# Fitting an antibody to a charged and aromatic site on an SRPBCC protein

A surface that mixes arginines with exposed hydrophobic side chains poses an awkward chemical problem. Covering its nonpolar patches can release water, but covering a charge is costly unless something replaces the water around it. The target here, an SRPBCC family protein from Actinomycetota (possibly one domain of it), presented such a surface across loops, strands and a helix. All structures and binding effects described here were inferred by computation, and none was observed experimentally.

Target sequence: MPRRVHVRGATSAPPDAVHALLVDVSTWSVWGPWVSAVLESTDPSGGGGAGAVRRLESRAFGRTVVSREEVLEVLPGRGITYGLLSGLPLRDYRGVVTVEPDGRGGSTITWSSTFEPRVRGTGWFYRAVLQKFVTDLVPALGRAAAGSTMSA

Starting antibody Fv, heavy and light variable domains: VH: QVQLQESGPGLVKPSETLSLTCTVSGGSNGFYSDSWIRQPPGKGLEWIGYIFNIGSTDYNPSLKSRVTISVDTAKNQFSLNLNSVTAADTAVYYCARWEITSFFTDGPTPGFDVWGQGTPVTVSS VL: DIVMTQSPLSLPVTPGEPASMSCRSSQSLLFGEDDNDLDWYLQKPGQSPQLLIYLASNRASGVSDRFSGSGSGTNFTLKISRVEAEDVGVYYCMQDRDDSPTFGPGTKVDIK

The two are predicted to dock like this:
């Protein structure tokens, strides 16, 4: 049975500002909880779009967790989809981040994922951990995007 | 090795809260879930809920509104509270452990491989 | 919830002879490519359940090789190659595929 994580949040930042932070993985260790976030390999045009692989490093459960993610699709001005290549004992992981205008100059961010556990009996655990993790990510992204529109 | 032992009152009045404790002896360095499972007289087994040693709970949807499972790590105990009991809650209550030996690697995990002896609970006025 | 059914509900047996019982789930228990999230438990008279078989076909530690499990998807079988007197009790299958474990109603094994 696939497990699901789904988080929504609001920001005063316009969609393009939120999208810019999402597609630039180097910002993720600045606004997000990652210790390191780098582009491990590029997309065919030399950037971080579809086909690029990102290496993300975080602390969890007293351990360093290194995950590798592939960008599957860049939603024009409106977010990304991505898959997990390694790092957690999960299969069929698909992440979707969408950014929609809120009609007031800001944005609604929706961050969701589906996956299956690789080890039986752990699906509810990874769902709980990832739900908490993403619950913290969405406001952090929104705040960072709002800060960057002030400087832009 | 890990041993589990249930304790608590054998008789509870209708509408009151059933409170049971499972005492754990022996140890595990890994991850595990601890469950409450019950068996009404002459009937089969019903899972009530889990608690993991790293903090989360999950409950049987049919019981979720009435059940709380908690842990006291200082005493090596976990507990069941079942609110608003009726005669349908009369059962033998078991605690059981599921070891998660392959948390960060692929590998088989046995099911509920350690059980307490069970404690009978009657709901009656 | 995934509904588990078992047949027969009562299985009279003769010591020394083989025995077989089945378990059926309302949904596929297939997990990953080849595993099935189906366990078998034995509850002997007056005792707690004990794990016999996990992931459809793996014997738990200390379980006699007289016990074997098989099946995939929605249909599963537990076999005892030669019944012994201590095999008397109720055999339950259980699934944990959907995060809410459910047990079958049991097959009661008794000596004829």
């Amino acid at each position: 049975m696939p497990r699901r994580v789904h988080v929504r949040g609001a920001t005063s930042a316009p969609p393009d500002a939120v999208h810019a932070l999402l597609v630039d993985v180097s910002t993720w260790s600045v606004w997000g909880p990652w210790v390191s976030a780098v582009l491990e390999s590029t997309d065919p045009s030399g950037g971080g779009g579809a086909g690029a692989v990102r290496r993300l490093e975080s602390r969890a459960f007293g351990r360093t967790v290194v995950s590798r993610e592939e960008v599957l699709e860049v939603l024009p001005g409106r977010g990304i989809t991505y898959g997990l290549l390694s790092g957690l004992p999960l299969r069929d992981y698909r992440g979707v981040v969408t950014v929609e205008p809120d009609g007031r100059g800001g944005s609604t961010i929706t961050w969701s994922s589906t996956f299956e556990p690789r080890v039986r009996g752990t699906g509810w655990f990874y769902r709980a951990v990832l739900q908490k993790f993403v619950t913290d990510l969405v406001p952090a992204l929104g705040r960072a995007a709002a800060g960057s529109t002030m400087s832009a | 090795q890990v041993q589990l032992q249930e304790s608590g009152p054998g008789l509870v009045k209708p509408s009151e809260t059933l409170s049971l404790t499972c005492t754990v002896s022996g140890g595990s360095n890994g991850f595990y879930s601890d469950s409450w499972i019950r068996q009404p007289p002459g009937k089969g087994l019903e899972w009530i809920g889990y608690i993991f040693n790293i903090g989360s709970t999950d409950y049987n949807p049919s019981l979720k509104s009435r059940v709380t499972i908690s842990v006291d790590t200082a005493k090596n105990q976990f507990s069941l509270n079942l609110n608003s009991v009726t005669a349908a809650d009369t059962a033998v209550y078991y605690c059981a452990r599921w070891e998660i030996t392959s948390f960060f690697t692929d590998g088989p995990t046995p099911g509920f491989d350690v059980w307490g002896q069970g404690t009978p609970v009657t709901v009656s006025s | 919830d995934i509904v588990m059914t078992q047949s027969p509900l009562s299985l009279p047996v003769t010591p020394g002879e083989p025995a077989s019982m089945s378990c059926r789930s309302s949904q596929s228990l297939l997990f990953g490519e080849d595993d099935n999230d189906l366990d078998w438990y034995l509850q002997k008279p007056g005792q707690s359940p004990q794990l016999l078989i996990y992931l459809a076909s793996n014997r738990a530690s200390g379980v006699s090789d007289r016990f074997s499990g098989s099946g995939s998807g929605t249909n599963f079988t537990l076999k005892i190659s030669r019944v012994e007197a201590e095999d008397v009790g109720v055999y339950y299958c259980m699934q944990d595929r959907d995060d809410s474990p459910t047990f079958g109603p049991g097959t009661k094994v008794d000596i004829k």

Residues are numbered sequentially along each chain, without an antibody numbering scheme. Those labelled heavy or light belong to the binder, and all others to the target. Each design was made from, and compared with, the best one so far, called the working design.

## 1. Light D96->I

Light D96, in CDR-L3, had no assignable contacts because the starting antibody could not be placed on the target with confidence. With isoleucine there, the predicted interface was likely better than that of the start, and this became the working design.

Light I96 lay against W124 in the target's helix. A hydrocarbon side chain probably suited that indole ring better than a carboxylate, which is costly to strip of water.

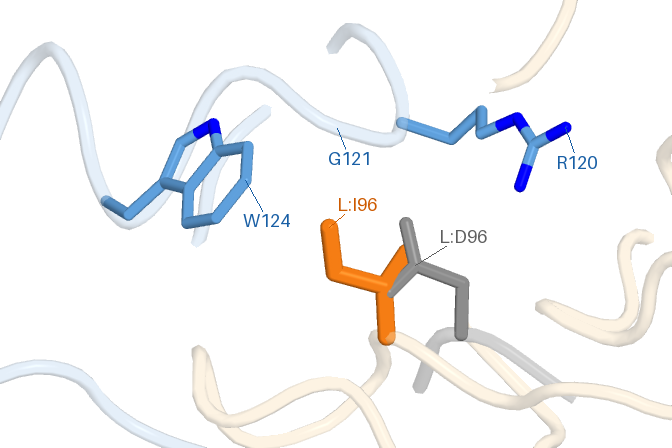
Light D96->I near target R120, G121 and W124, with the old side chain gray, the new one orange and the target's residues blue. These views use one predicted model apiece and draw its polar contacts as dashes; the discussion ignores those that don't recur across predictions.

## 2. Heavy F104->M

Heavy F104, in CDR-H3, rested against F61 and R63. Introducing methionine conserved the predicted affinity, and the working design stayed as it was.

Heavy M104 kept R63 and exchanged F61 for L88. One nonpolar contact seemed to substitute for another, suggesting that a ring was not essential here.

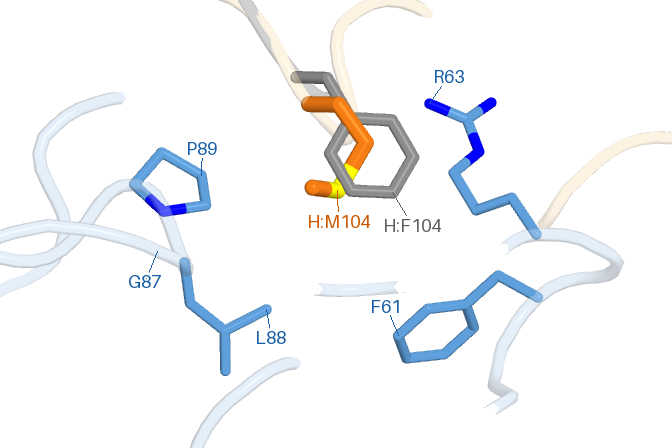
Heavy F104->M beside target F61, R63 and L88.

## 3. Heavy W98->R

Heavy W98, at the base of CDR-H3, lay against R120. The model suggested that arginine here hindered recognition of the target, so tryptophan was retained.

The variant had no reliable pose from which to read contacts. Plausibly, replacing an aromatic partner of R120 with another positive charge was unfavorable.

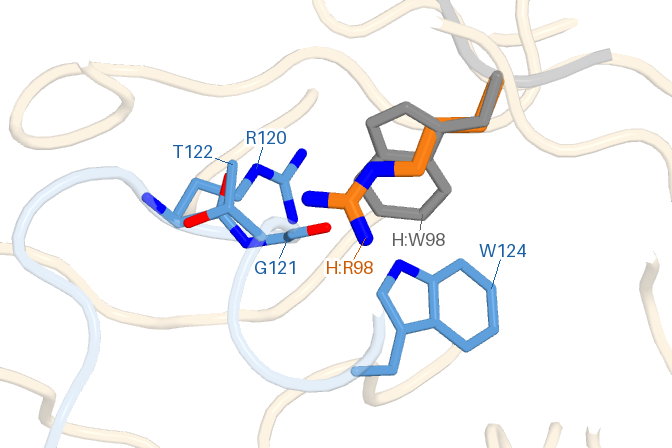
Heavy W98->R, laid onto the earlier design's pose, near target R120 and W124.

## 4. Heavy P110->Q

Heavy P110, in CDR-H3, only grazed R120. The predicted interface with glutamine was likely equal to that of the working design, and the substitution was not kept.

Heavy Q110 was just as peripheral, which may explain the tolerance. Elsewhere, heavy I54 replaced heavy F31 against F61, heavy D106 reached R118, and light R97 approached the like-charged R91, with no apparent net effect.

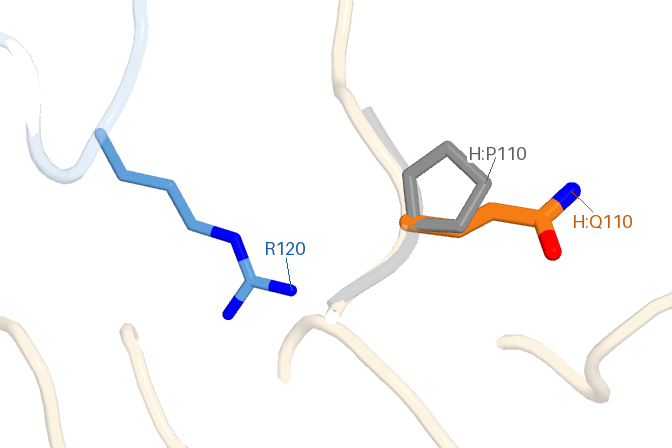
Heavy P110->Q near target R120, with the old binder laid onto the new pose.

## 5. Heavy D106->Y

Heavy D106, in CDR-H3, brushed R118 and V119. Tyrosine left the expected affinity about the same and was not carried forward.

Heavy Y106 covered P89, R118 and V119, and heavy I54 reached F61, but light D99 lost its hydrogen bond to the W124 backbone. The added packing may simply have offset that loss.

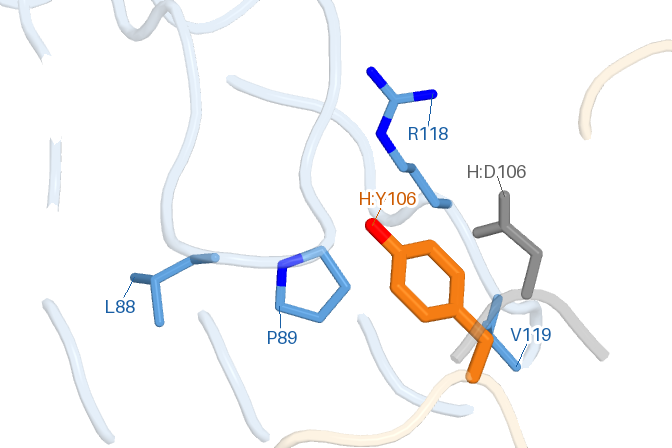
Heavy D106->Y beside target P89, R118 and V119.

## 6. Light F31->L

Light F31, in CDR-L1, sat against R120. The model suggested that leucine enhanced recognition, and this became the working design.

Light L31 contacted E116 and P117 instead. R120 lost its salt bridges to light D37 and light D39 but gained one to light D35, while heavy I54 met F61 and heavy F103 met L88. The benefit may have come from this wider rearrangement as much as from leucine itself.

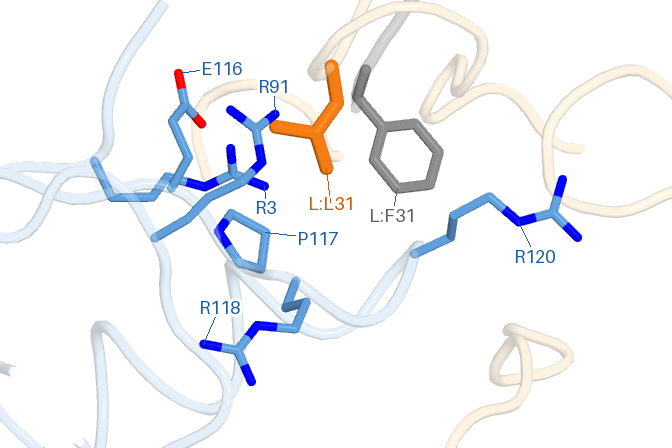
Light F31->L near target E116, P117 and R120.

## 7. Heavy F31->I and heavy G107->A

Heavy F31, in CDR-H1, contacted F61 and F125, while heavy G107, in CDR-H3, skimmed V119 and R120. With isoleucine and alanine, respectively, the predicted interface was likely worse than that of the working design. Both were dropped.

Heavy I31 kept both aromatic partners, and heavy A107 only grazed V119. A salt bridge from light D37 to R3 disappeared, although heavy W98 gained contact with G121 and heavy T109 bonded to the R120 backbone. These mixed changes did not single out a cause.

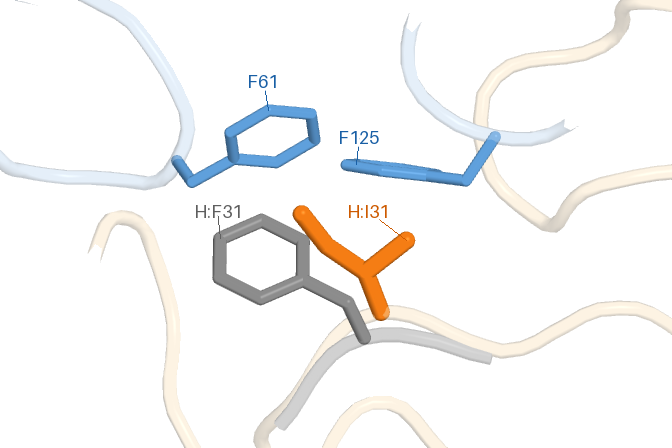
Heavy F31->I beside target F61 and F125.

## 8. Heavy D58->Y and light L31->F

Heavy D58, in CDR-H2, formed a salt bridge with R127, and light L31 touched E116 and P117. Introducing tyrosine at the first and restoring phenylalanine at the second improved the predicted affinity. Both entered the working design.

The pose shifted. Heavy Y58 and heavy S56 met W124, light F31 spread along R118, V119 and R120, and heavy W98 rested on R120. Heavy I54 reached F125, while heavy F31 lost F61 and F125 and heavy F52 lost A128. Aromatic packing may have outweighed the lost salt bridge, but neither substitution could be credited alone. The earlier advantage of leucine may have depended on its context.

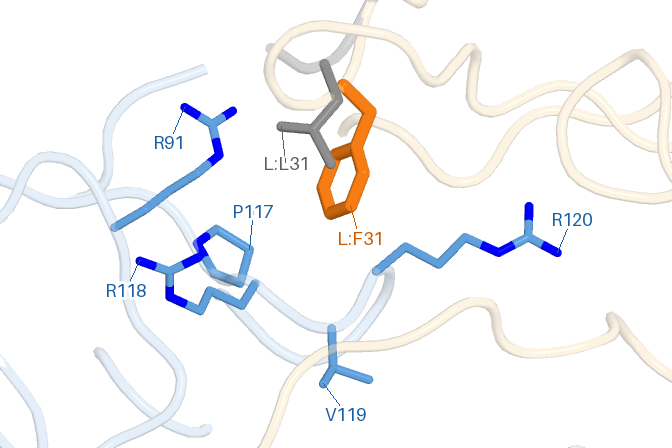
Light L31->F near target R118, V119 and R120, with the old binder laid onto the new pose.

## 9. Light S100->R

Light S100, in CDR-L3, had no consistent contact with the target. According to the model, arginine enhanced recognition, and it joined the working design.

Light R100 had no lasting contact either. Heavy I100 gained T122, while heavy Y50 and heavy F52 left W124. The contacts did not explain the improvement, which may have been indirect.

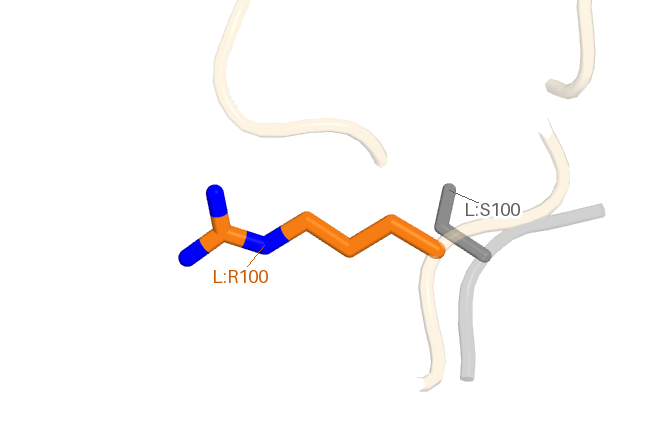
Light S100->R, with no target residue close enough to be drawn.

## 10. Light F31->W and light D98->N

Light F31 lay along P117 through R120, and light D98, in CDR-L3, contacted M1. With tryptophan and asparagine, respectively, the predicted interface was likely worse than that of the working design, and neither was kept.

Light W31 still covered R118 through R120 and hydrogen-bonded to the P117 backbone, while light N98 only brushed M1 and R3. Heavy T109 lost a hydrogen bond to R120, and light R97 left M1. Either the larger ring or the missing charge could have been responsible.

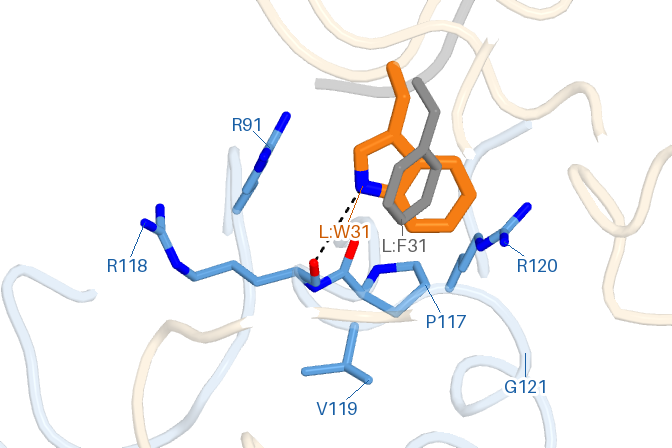
Light F31->W alongside target P117, R118, V119 and R120.

## 11. Light F31->E

Light F31, still covering P117 through R120, was next replaced with glutamate. This severely compromised the predicted affinity, so phenylalanine stayed.

Light E31 touched P117 and formed a salt bridge with R3, but abandoned R118 through R120. Heavy D106 lost its salt bridge to R118 and heavy I100 left T122, although heavy Y50 and heavy F52 regained W124. A new ion pair apparently could not replace nonpolar contact with this loop, which both leucine and phenylalanine had supplied.

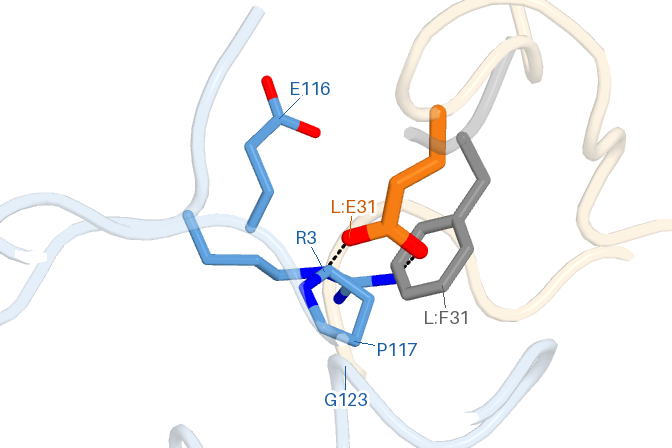
Light F31->E near target R3 and P117, with the old binder laid onto the new pose.

## 12. Light D39->E

Light D39, in CDR-L1, formed a salt bridge with R120. The model suggested that lengthening it to glutamate hindered recognition, and aspartate was retained.

Light E39 kept the salt bridge, but heavy T109 lost a hydrogen bond to R120. The extra methylene may have disturbed the arrangement through which both chains held this arginine.

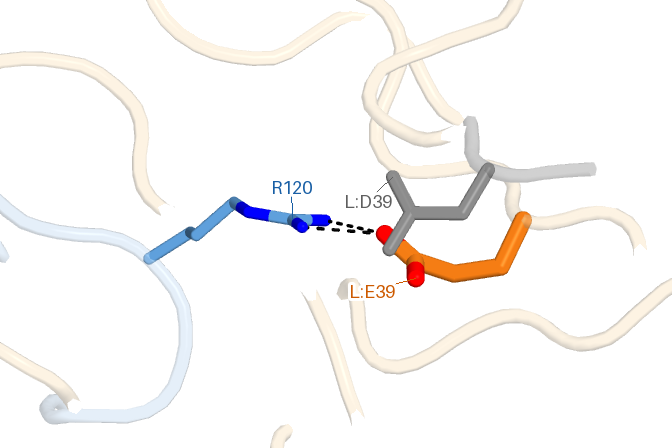
Light D39->E beside target R120.

## 13. Heavy T109->I and light I96->V

Heavy T109, in CDR-H3, hydrogen-bonded to R120 through both backbone and side chain, and light I96 now rested on G121. With isoleucine and valine, respectively, the predicted interface was likely far worse than that of the working design. Both were discarded.

Heavy I109 touched V119 and kept the backbone bond, but had no hydroxyl to offer. The shorter light V96 left G121 and merely grazed R120. Light R97 lost its bonds to R3 and E116, and heavy D106 left R118. New contacts from heavy F31 to F61 and heavy F52 to W124 apparently could not compensate, though the blame could not be divided between the substitutions.

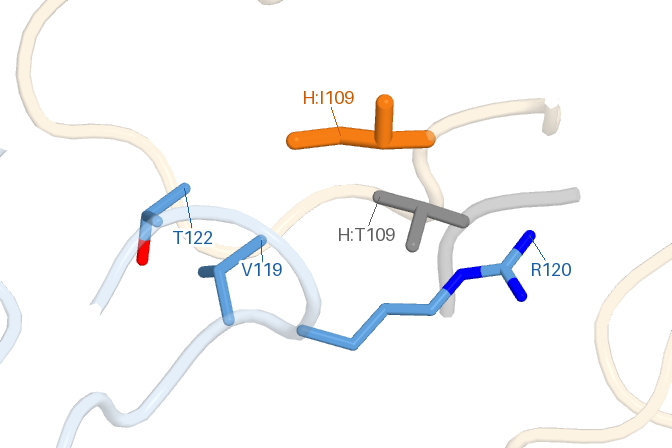
Heavy T109->I near target V119, R120 and T122.

## 14. Heavy S56->I and heavy F103->L

Heavy S56, in CDR-H2, lightly touched W124, F125 and A128, while heavy F103, in CDR-H3, contacted F125 and Y126. Introducing isoleucine and leucine, respectively, improved the expected affinity, and both entered the working design.

Heavy I56 settled against F125 and A128. Heavy L103 contacted F61 and F125 and made a backbone hydrogen bond to Y126. Together, the branched side chains probably fitted this hydrophobic patch better, although neither was tested alone.

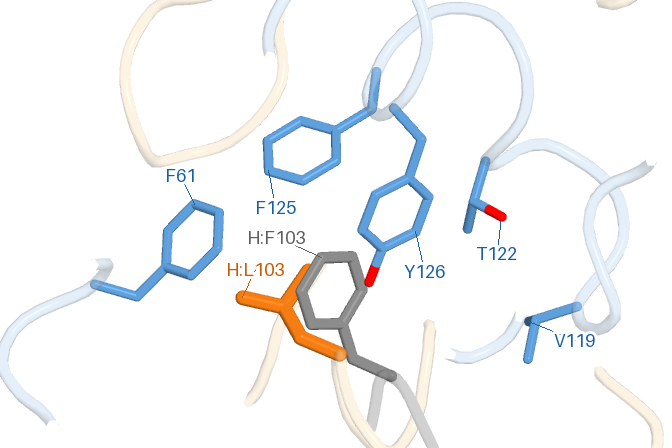
Heavy F103->L among target F61, F125 and Y126.

## 15. Heavy T105->S and light D98->N

Heavy T105, in CDR-H3, grazed V119, and light D98 was now only marginally in contact with M1 and R3. The model suggested that serine and asparagine, respectively, together hindered recognition, so neither was adopted.

Heavy S105 skimmed P89 and V119, and light N98 rested on M1. Heavy Y50, heavy F52 and heavy I56 gained W124, but heavy T57 lost its backbone hydrogen bond there, heavy I56 left A128 and heavy F31 left F125. Both designs containing light N98 had fared worse, hinting that the charge mattered, but each carried a second substitution.

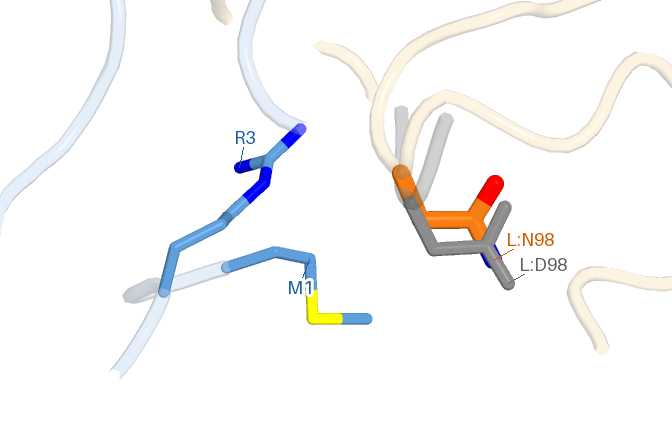
Light D98->N near target M1 and R3.

## 16. Heavy W98->R

Heavy W98 still lay against R120 when arginine was tried in this altered background. The predicted interface was likely worse than that of the working design, and tryptophan remained.

This time contacts could be read. Heavy R98 touched R120 and hydrogen-bonded to its backbone, but brought two positive charges together. Heavy P110 gained a bond to R120, heavy I56 moved from A128 to W124, heavy T57 lost its bond to W124, and light I2 left M1. Charge repulsion and loss of the indole would account for both results at this position.

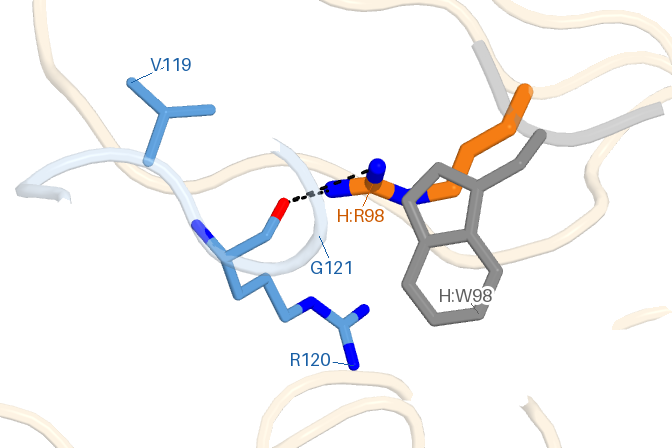
Heavy W98->R near target V119, R120 and G121.

## The resulting antibody

The best design overall was design 14, which carried heavy S56->I, D58->Y and F103->L with light D96->I and S100->R. It was predicted to bind far better than the start, with a confidently modelled interface.

Final sequence: VH: QVQLQESGPGLVKPSETLSLTCTVSGGSNGFYSDSWIRQPPGKGLEWIGYIFNIGITYYNPSLKSRVTISVDTAKNQFSLNLNSVTAADTAVYYCARWEITSLFTDGPTPGFDVWGQGTPVTVSS VL: DIVMTQSPLSLPVTPGEPASMSCRSSQSLLFGEDDNDLDWYLQKPGQSPQLLIYLASNRASGVSDRFSGSGSGTNFTLKISRVEAEDVGVYYCMQIRDDRPTFGPGTKVDIK

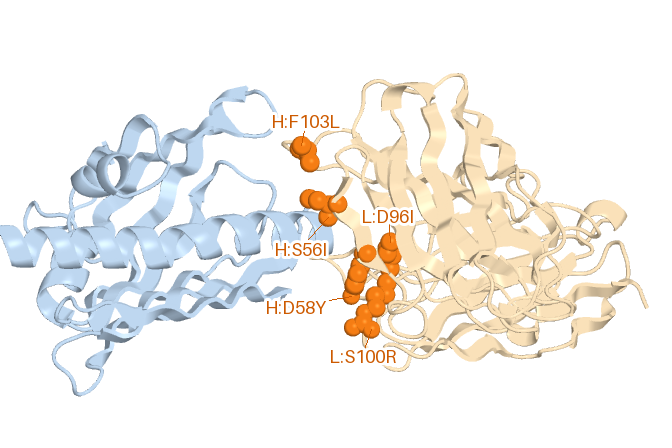
The whole final complex, with the target pale blue, the binder pale orange and side chains that differ from the start as orange spheres.

## What the predictions favored at this site

The predictions favored surrounding R120 with complementary chemistry: aromatic rings at heavy 98 and light 31, aspartates at light 37 and 39, and a threonine hydroxyl at heavy 109. Around the edge, heavy D106 paired with R118, light D99 with R3, and light R97 with E116.

The helix and neighboring F61 favored nonpolar cover. Heavy Y58 met W124, which was also hydrogen-bonded by heavy T57 and light D99. Heavy F31, F52, I54, I56 and L103 gathered around F125, and light I96 covered G121. Heavy 104 accepted phenylalanine or methionine. Light R100 was favored without a clear structural reason.

The predictions argued against a positive charge at heavy 98, an acid at light 31 and a longer acid at light 39. All three designs that lost the hydrogen bond from the heavy 109 side chain to R120 fared worse, so preserving it appeared prudent. Extra contacts and salt bridges were not enough by themselves, and the less favored designs often gained one while disturbing those already in place.